Client: The target is acyl carrier protein from Gammaproteobacteria: MSKEILDLIAEAKEADEGSVNLGEQLDWDSIAVVTFMALLSERDISVSADGLNKCDTVDDVVALVAAKSA

My starting antibody Fv, numbered sequentially along each of its heavy (HC) and light (LC) chains, is: VH: EVQLVQSGAEVKKPGESLRISCKGSGYSFTRSYLTWVRQMPGKGLEWMGRIYILFSIKNYSPSFQGHVTISADKSISTAYLQWSSLKASDTAMYYCARRDRNLSGGFAYWGQGTLVTVSS VL: DIQMTQSPSSLSASVGDRVTITCRASQSISSKLNWYQQKPGKAPKLLIYAASKLQSGVPSRFSGSGSGTDFTLTISSLQPEDFATYYCQQSGSPPGITFGQGTKVEIK

Here is the predicted structure of the unmutated complex.
Amino acid sequence: MSKEILDLIAEAKEADEGSVNLGEQLDWDSIAVVTFMALLSERDISVSADGLNKCDTVDDVVALVAAKSA
Amino acid sequence: EVQLVQSGAEVKKPGESLRISCKGSGYSFTRSYLTWVRQMPGKGLEWMGRIYILFSIKNYSPSFQGHVTISADKSISTAYLQWSSLKASDTAMYYCARRDRNLSGGFAYWGQGTLVTVSS
Amino acid sequence: DIQMTQSPSSLSASVGDRVTITCRASQSISSKLNWYQQKPGKAPKLLIYAASKLQSGVPSRFSGSGSGTDFTLTISSLQPEDFATYYCQQSGSPPGITFGQGTKVEIK
Repeated sequence: MSKEILDLIAEAKEADEGSVNLGEQLDWDSIAVVTFMALLSERDISVSADGLNKCDTVDDVVALVAAKSA
Repeated sequence: EVQLVQSGAEVKKPGESLRISCKGSGYSFTRSYLTWVRQMPGKGLEWMGRIYILFSIKNYSPSFQGHVTISADKSISTAYLQWSSLKASDTAMYYCARRDRNLSGGFAYWGQGTLVTVSS
Repeated sequence: DIQMTQSPSSLSASVGDRVTITCRASQSISSKLNWYQQKPGKAPKLLIYAASKLQSGVPSRFSGSGSGTDFTLTISSLQPEDFATYYCQQSGSPPGITFGQGTKVEIK
């Protein structure tokens, strides 16, 4: 689960596969956030842009997604 | 295997509209960003913008915002670059390219280029 | 936006010469720098990625070095087929993909 989310963050950032790790700062822009939301929505997971914009670290995003997973 | 095939050369007059295309094949082309790059005659490479094809999520270089439209038709694995009103200064080679995420974001895959000539 | 400045803008060299091209970033990009070769009428070809890693199929006379803001592409023994323009490209900060302005290498 968390590895899958890390890979989606990397895809949304157009970052290298495997380059997003727990314990890191997100360092992403609004386009990456929107793309990530679309990738999650395709998997029936809904998170808000407001929720994602409050995340500072990769761990924050993983926790947010885990709370919203069905 | 991965291929980016662009539409053919265009000769246009100022004020005309144009849409050029880039068709991808070889794997999940639509689940990635596709980038457009301009090269004016005798000049360097300029990043124009990109699109995540599946969702049509895009962003532009500030220099190209409002001047061109990037779009896609995911059903045929094709991205587009479009002008509503061409200028002579749009004369250039246009490439589509894809970054390889295992190569530090290097553009490993390029279309053959589409030469657009806008003559006044 | 990260600015990329290449030097020199052009150079002429003889077959067998060692050629060095530099690229400077306006801020640190770690090792997230790529090098391309472009011949007239052709799309760019990726030579070096991650500052120093050689792309498959690229001759070993090409090498890259550097980290942070200062990067170098070296051709250890210039060959006639190396007549081309070389570009650096930073990949360090989204969406800030930028290319250097290019260095034209001419064979004497």

All structures and effects of sequence changes here are computed predictions, not measurements.

Would HC p.Tyr33Trp, p.Leu54Asn and p.Phe55Arg with LC p.Pro94Leu help or hurt the interaction?

Consultant: Hurt, by prediction. Originally, HC Tyr33 hydrogen-bonds to the target's Thr35 and Ala12 backbone, while HC Phe55 rests against target Ala38 and Leu39. Arginine may suit that nonpolar patch poorly, but the mutant has no reliable placement, and no single swap can be blamed.

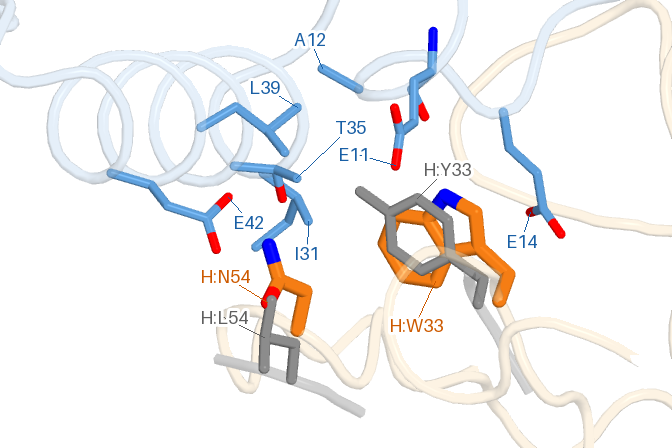
HC p.Tyr33Trp and p.Leu54Asn overlaid on the earlier pose near target Ala12, Thr35 and Glu42, with old side chains gray, new ones orange and target residues blue. Each close-up shows one of several predicted models, with close polar atoms joined by dashes; only those that persist from model to model count as bonds in the text.

Client: Can I order HC p.Arg31Tyr, p.Tyr52His, p.Ile57Val and p.Leu103Gly without worrying about losing binding?

Consultant: No, predicted binding drops sharply. The swaps remove HC Arg31's salt bridge to target Glu42 and replace HC Tyr52, which hydrogen-bonds to target Glu11. Either might matter; the new contacts are uncertain.

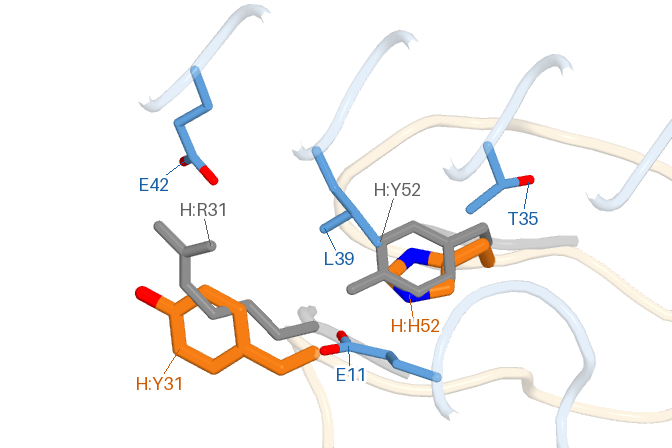
HC p.Arg31Tyr and p.Tyr52His overlaid on the earlier pose near target Glu11 and Glu42.

Client: Does HC p.Leu54Phe strengthen binding?

Consultant: No, modelled binding gets weaker. The leucine only grazes target Glu42, so lost contacts explain little. A rigid aromatic ring may sit badly beside that acid, though its position is unresolved.

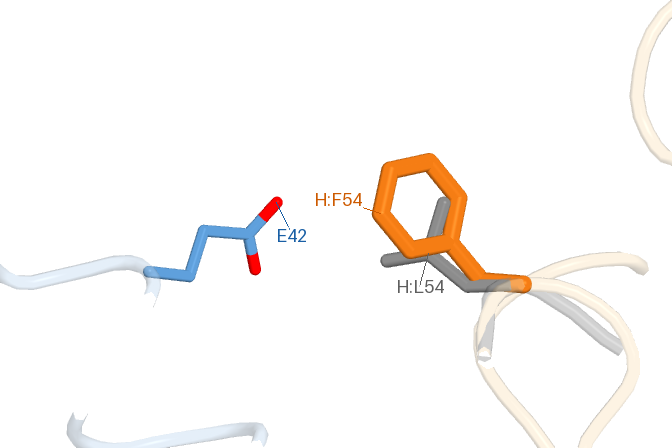
HC p.Leu54Phe beside target Glu42.

Client: Is binding diminished with HC p.Ile57Val and p.Arg99Asn plus LC p.Pro94Leu and p.Pro95Leu?

Consultant: Yes, greatly, the prediction says. HC Ile57 lies against target Val34 and Thr35, and HC Arg99 forms a salt bridge with target Glu14 that neutral asparagine cannot make. Both prolines merely brush the target. Without a dependable mutant structure, the cause stays open.

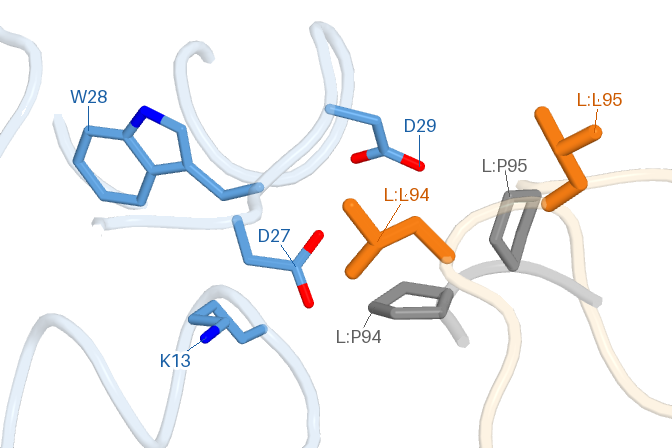
LC p.Pro94Leu and p.Pro95Leu overlaid on the earlier pose near target Asp27 and Asp29.

Client: Would moving to HC p.Arg50Ser and p.Arg101Tyr with LC p.Pro94Glu and p.Ile97Leu improve our hit?

Consultant: No, it's a predicted setback. HC Arg50 pairs with target Glu14, and HC Arg101 hydrogen-bonds to the target backbone at Ala15 and Glu17. The new arrangement is unclear, but losing two positive charges and adding a negative one plausibly suits this acidic surface poorly.

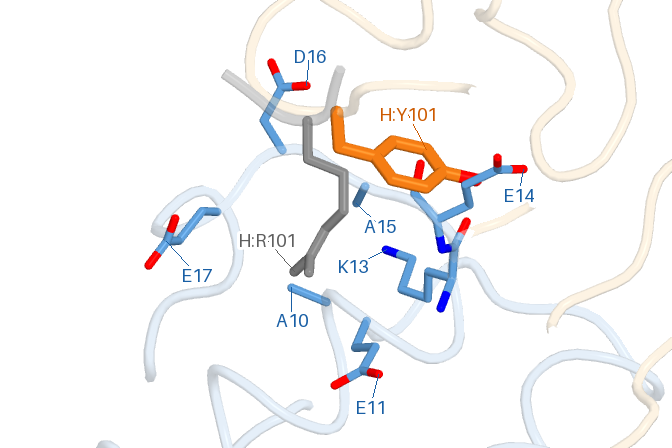
HC p.Arg101Tyr overlaid on the earlier pose near target Glu11, Ala15 and Glu17.

Client: True or false: HC p.Tyr52Gln changes binding very little.

Consultant: False; computed binding deteriorates. Tyrosine hydrogen-bonds to target Glu11 while leaning on target Thr35. Glutamine, which cannot be placed reliably, can also donate hydrogen bonds, so the ring's reach and packing probably matter.

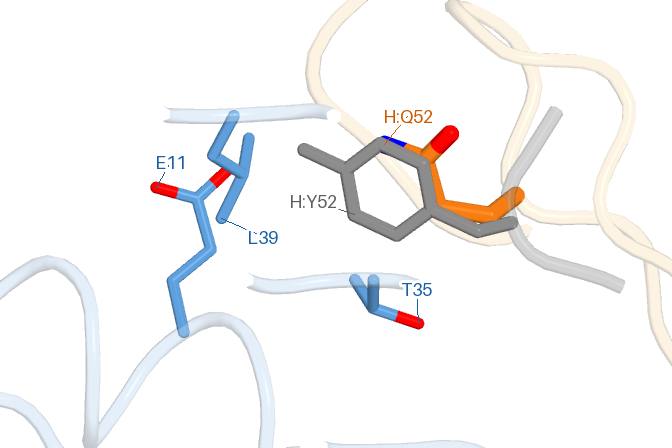
HC p.Tyr52Gln near target Glu11, Thr35 and Leu39.

Client: Would HC p.Tyr33Leu help or hurt?

Consultant: It is predicted to hurt badly. Tyrosine lies against target Glu14 and hydrogen-bonds to target Ala12 and Thr35. No trustworthy pose emerges, but leucine lacks both ring and hydroxyl, which suggests this tyrosine is an anchor.

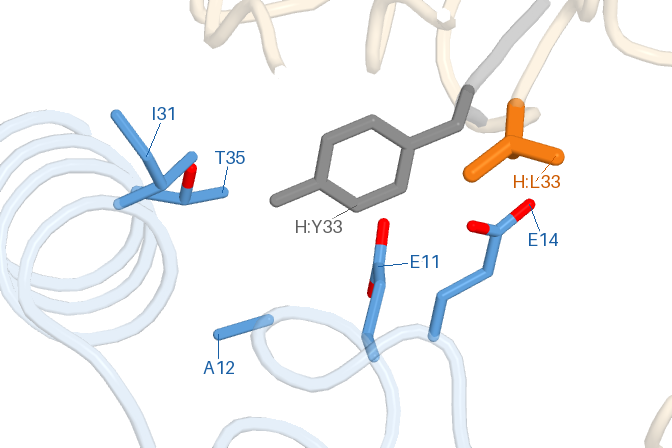
HC p.Tyr33Leu overlaid on the earlier pose near target Ala12, Glu14 and Thr35.

Client: Can I order LC p.Pro94Thr without risking binding?

Consultant: Yes, binding is expected to improve. Proline skims target Lys13, Asp27 and Asp29; threonine skims only Asp29, while HC Tyr33 gains packing against target Ala12. The local contacts hardly explain the gain, which may be indirect. This mutant replaces the starting sequence as the working design.

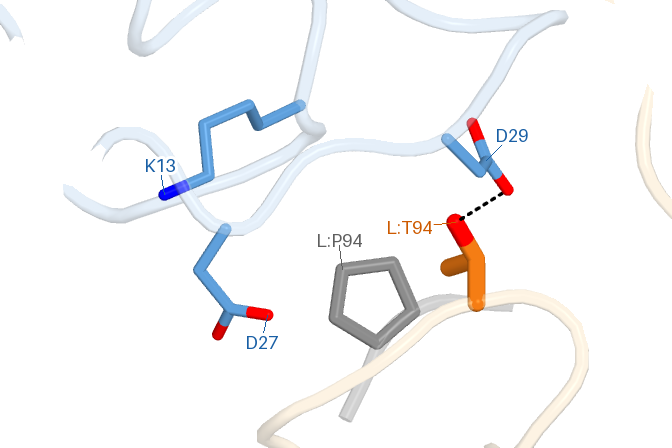
LC p.Pro94Thr near target Lys13, Asp27 and Asp29.

Client: Does HC p.Arg50Tyr strengthen the working design's binding?

Consultant: No, predicted binding gets much weaker. Tyrosine's position is uncertain, but it cannot replace arginine's salt bridge to target Glu14, so positive charge here looks important.

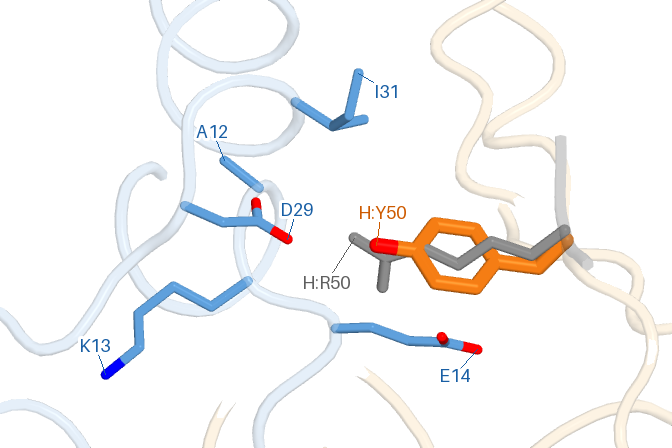
HC p.Arg50Tyr overlaid on the earlier pose near target Glu14 and Asp29.

Client: Is binding diminished with HC p.Tyr33Leu, p.Arg50Asn, p.Tyr52Arg and p.Asn59Asp?

Consultant: Yes, severely, as modelled. Both tyrosines and HC Arg50's bridge to target Glu14 go, and HC Asn59, which touches nonpolar target Ile31, becomes charged. The complex is unresolved, and these effects cannot be separated.

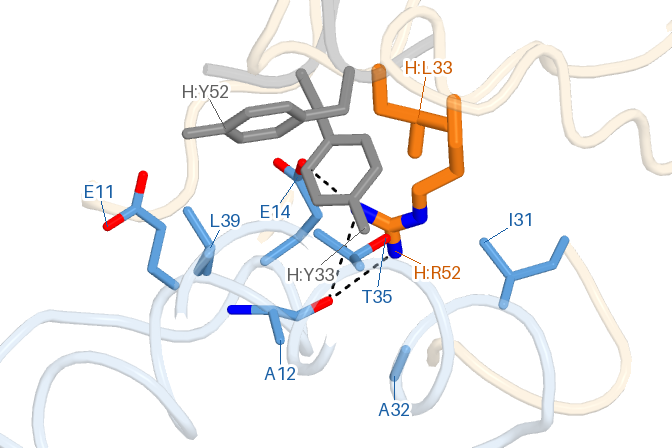
HC p.Tyr52Arg and p.Tyr33Leu near target Glu11, Glu14 and Thr35.

Client: Would trading the working design for the HC p.Tyr33His, p.Phe55Tyr, p.Arg101Gly and p.Ser104Ala mutant improve our hit?

Consultant: No, expect a setback, with the binder sitting differently. HC His33 hydrogen-bonds to target Glu14 and Thr35, and HC Tyr55 meets target Leu39 and Glu42. However, HC Gly101 and Ala104 lack their predecessors' hydrogen bonds to the target's Ala15–Glu17 loop, a loss the new contacts may not offset.

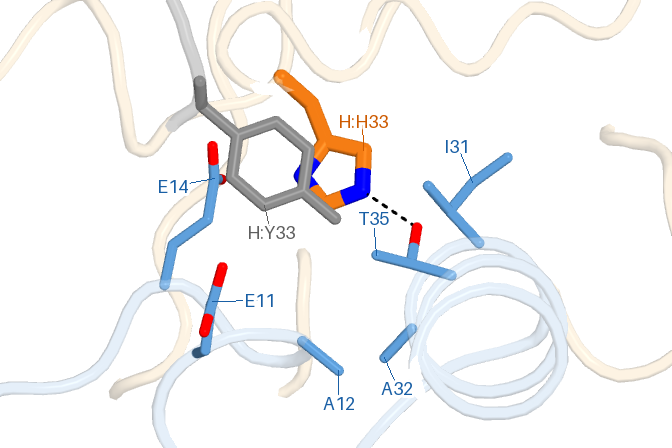
HC p.Tyr33His near target Glu14, Ile31 and Thr35.

Client: True or false: HC p.Leu54Lys, p.Ile57Val and p.Arg99Lys with LC p.Pro95Leu change binding very little.

Consultant: False; predicted binding deteriorates greatly. HC Lys54 gains a salt bridge to target Glu42, while HC Arg31 switches to target Glu11. HC Val57 trades target Thr35 for Ile31, HC Lys99 touches target Glu14 without bridging it, and LC Leu95 makes no lasting contact. Hydrogen bonds to target Ala15 and Asp16 also vanish. No one swap can be singled out.

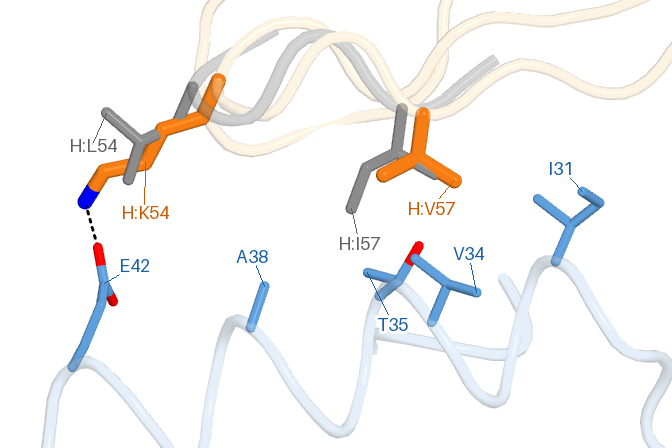
HC p.Ile57Val and p.Leu54Lys near target Ile31, Val34 and Glu42.

Client: Would HC p.Arg31Tyr, p.Arg50Ser, p.Arg101Trp and p.Asn102Gly help or hurt?

Consultant: Hurt, and heavily, by prediction. The replaced arginines engage the target's Glu42, Glu14 and Ala15–Glu17 loop, respectively. Lost charge attraction is a plausible cause, though the new contacts are unknown.

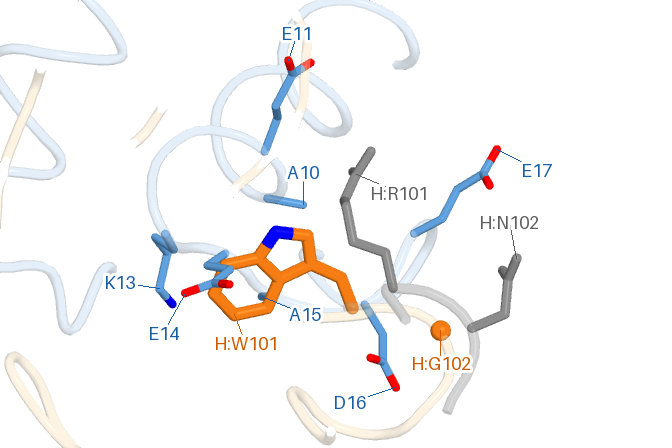
HC p.Arg101Trp and p.Asn102Gly overlaid on the earlier pose near target Ala15, Asp16 and Glu17.

Client: Can I safely order HC p.Arg31Lys, p.Tyr33Leu, p.Arg50Asn and p.Arg99Ile?

Consultant: No, computed binding falls steeply, with no convincing placement. The mutant gives up both salt bridges to target Glu14 and includes HC p.Tyr33Leu, already damaging alone.

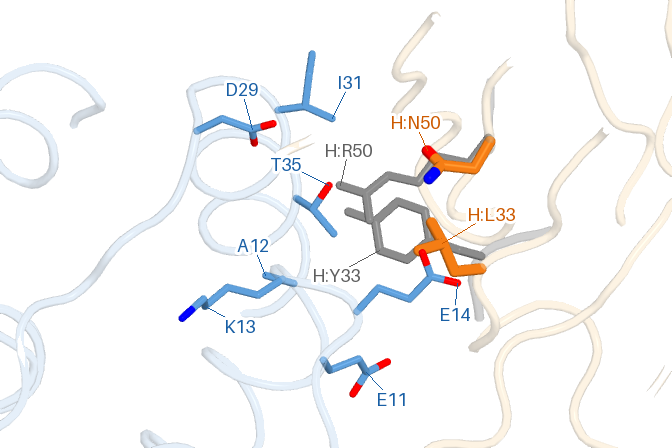
HC p.Tyr33Leu and p.Arg50Asn overlaid on the earlier pose near target Ala12, Glu14 and Thr35.

Client: Do HC p.Thr30Ile, p.Leu54Lys and p.Arg99Lys with LC p.Gly96His strengthen binding?

Consultant: Yes, predicted binding strengthens, making this the working design. Where leucine only grazes target Glu42, HC Lys54 nestles against it and forms a salt bridge, while HC Arg31 moves to target Glu11. HC Lys99 touches target Glu14 without arginine's bridge; HC position 30 and LC position 96 make no steady contact before or after. The new charge pairing may help, but both lysines also occur in the much poorer mutant containing HC p.Ile57Val, so context matters.

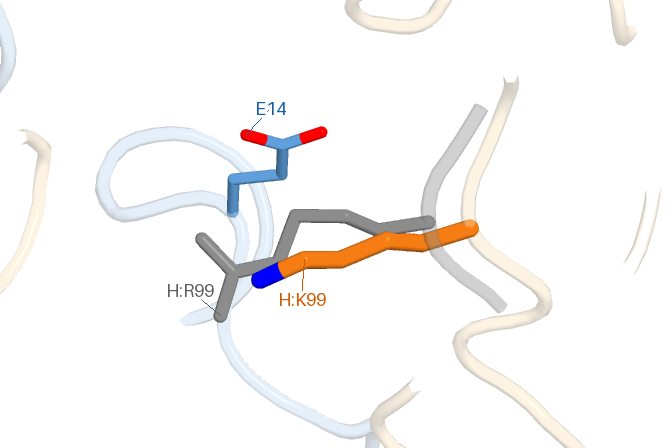
HC p.Arg99Lys beside target Glu14.

Client: Is binding diminished in the LC p.Pro95Leu mutant?

Consultant: No; it is predicted to be enhanced, and the swap is kept. Proline just brushes target Asp29, whereas leucine settles against target Asp29 and Ile31. That aspartate also gains a salt bridge from HC Arg50 and a hydrogen bond from LC Thr94. Leucine may tighten this corner, given suitable neighbours, since it also appears in two poorer combinations.

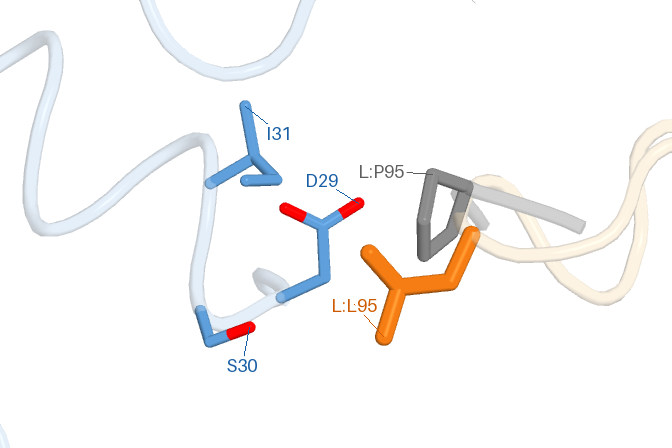
LC p.Pro95Leu near target Asp29, Ser30 and Ile31, with the old binder overlaid on the new pose.

Client: Which design comes out best?

Consultant: The one carrying HC p.Thr30Ile, p.Leu54Lys and p.Arg99Lys with LC p.Pro94Thr, p.Pro95Leu and p.Gly96His. Its interface is confidently modelled, and its predicted binding is far better than at the start: VH: EVQLVQSGAEVKKPGESLRISCKGSGYSFIRSYLTWVRQMPGKGLEWMGRIYIKFSIKNYSPSFQGHVTISADKSISTAYLQWSSLKASDTAMYYCARKDRNLSGGFAYWGQGTLVTVSS VL: DIQMTQSPSSLSASVGDRVTITCRASQSISSKLNWYQQKPGKAPKLLIYAASKLQSGVPSRFSGSGSGTDFTLTISSLQPEDFATYYCQQSGSTLHITFGQGTKVEIK

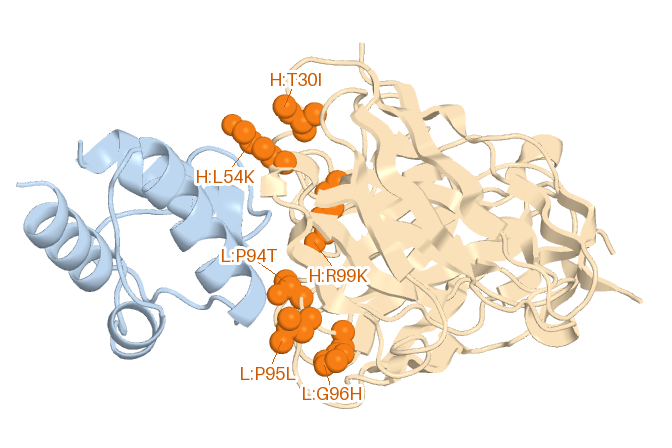
The final complex, with the target pale blue, the binder pale orange and side chains that differ from the start as orange spheres.

Client: What does this target want from a binder?

Consultant: The predictions favor positive side chains facing its acids. In the final design, HC Arg31 pairs with target Glu11, HC Arg50 with target Glu14 and Asp29, HC Lys54 with target Glu42, and LC Lys32 with target Asp27. HC Lys99 now bridges target Glu14 too.

They also favor tyrosines that both pack and hydrogen-bond at HC 33 and 52, and hydrogen bonds from HC Arg101, Leu103 and Ser104 to the target's Ala15–Glu17 loop, largely through backbone atoms. Nonpolar HC Phe55, HC Ile57 and LC Leu95 cover the target helix from Ile31 to Leu39, while LC Thr94 offers a hydrogen bond to target Asp29.

Single swaps argue against leucine at HC 33, tyrosine at HC 50, glutamine at HC 52 and phenylalanine at HC 54. Shortening HC Ile57 or removing the charge at HC 31, 99 or 101 also looks risky, though that evidence comes only from combined swaps.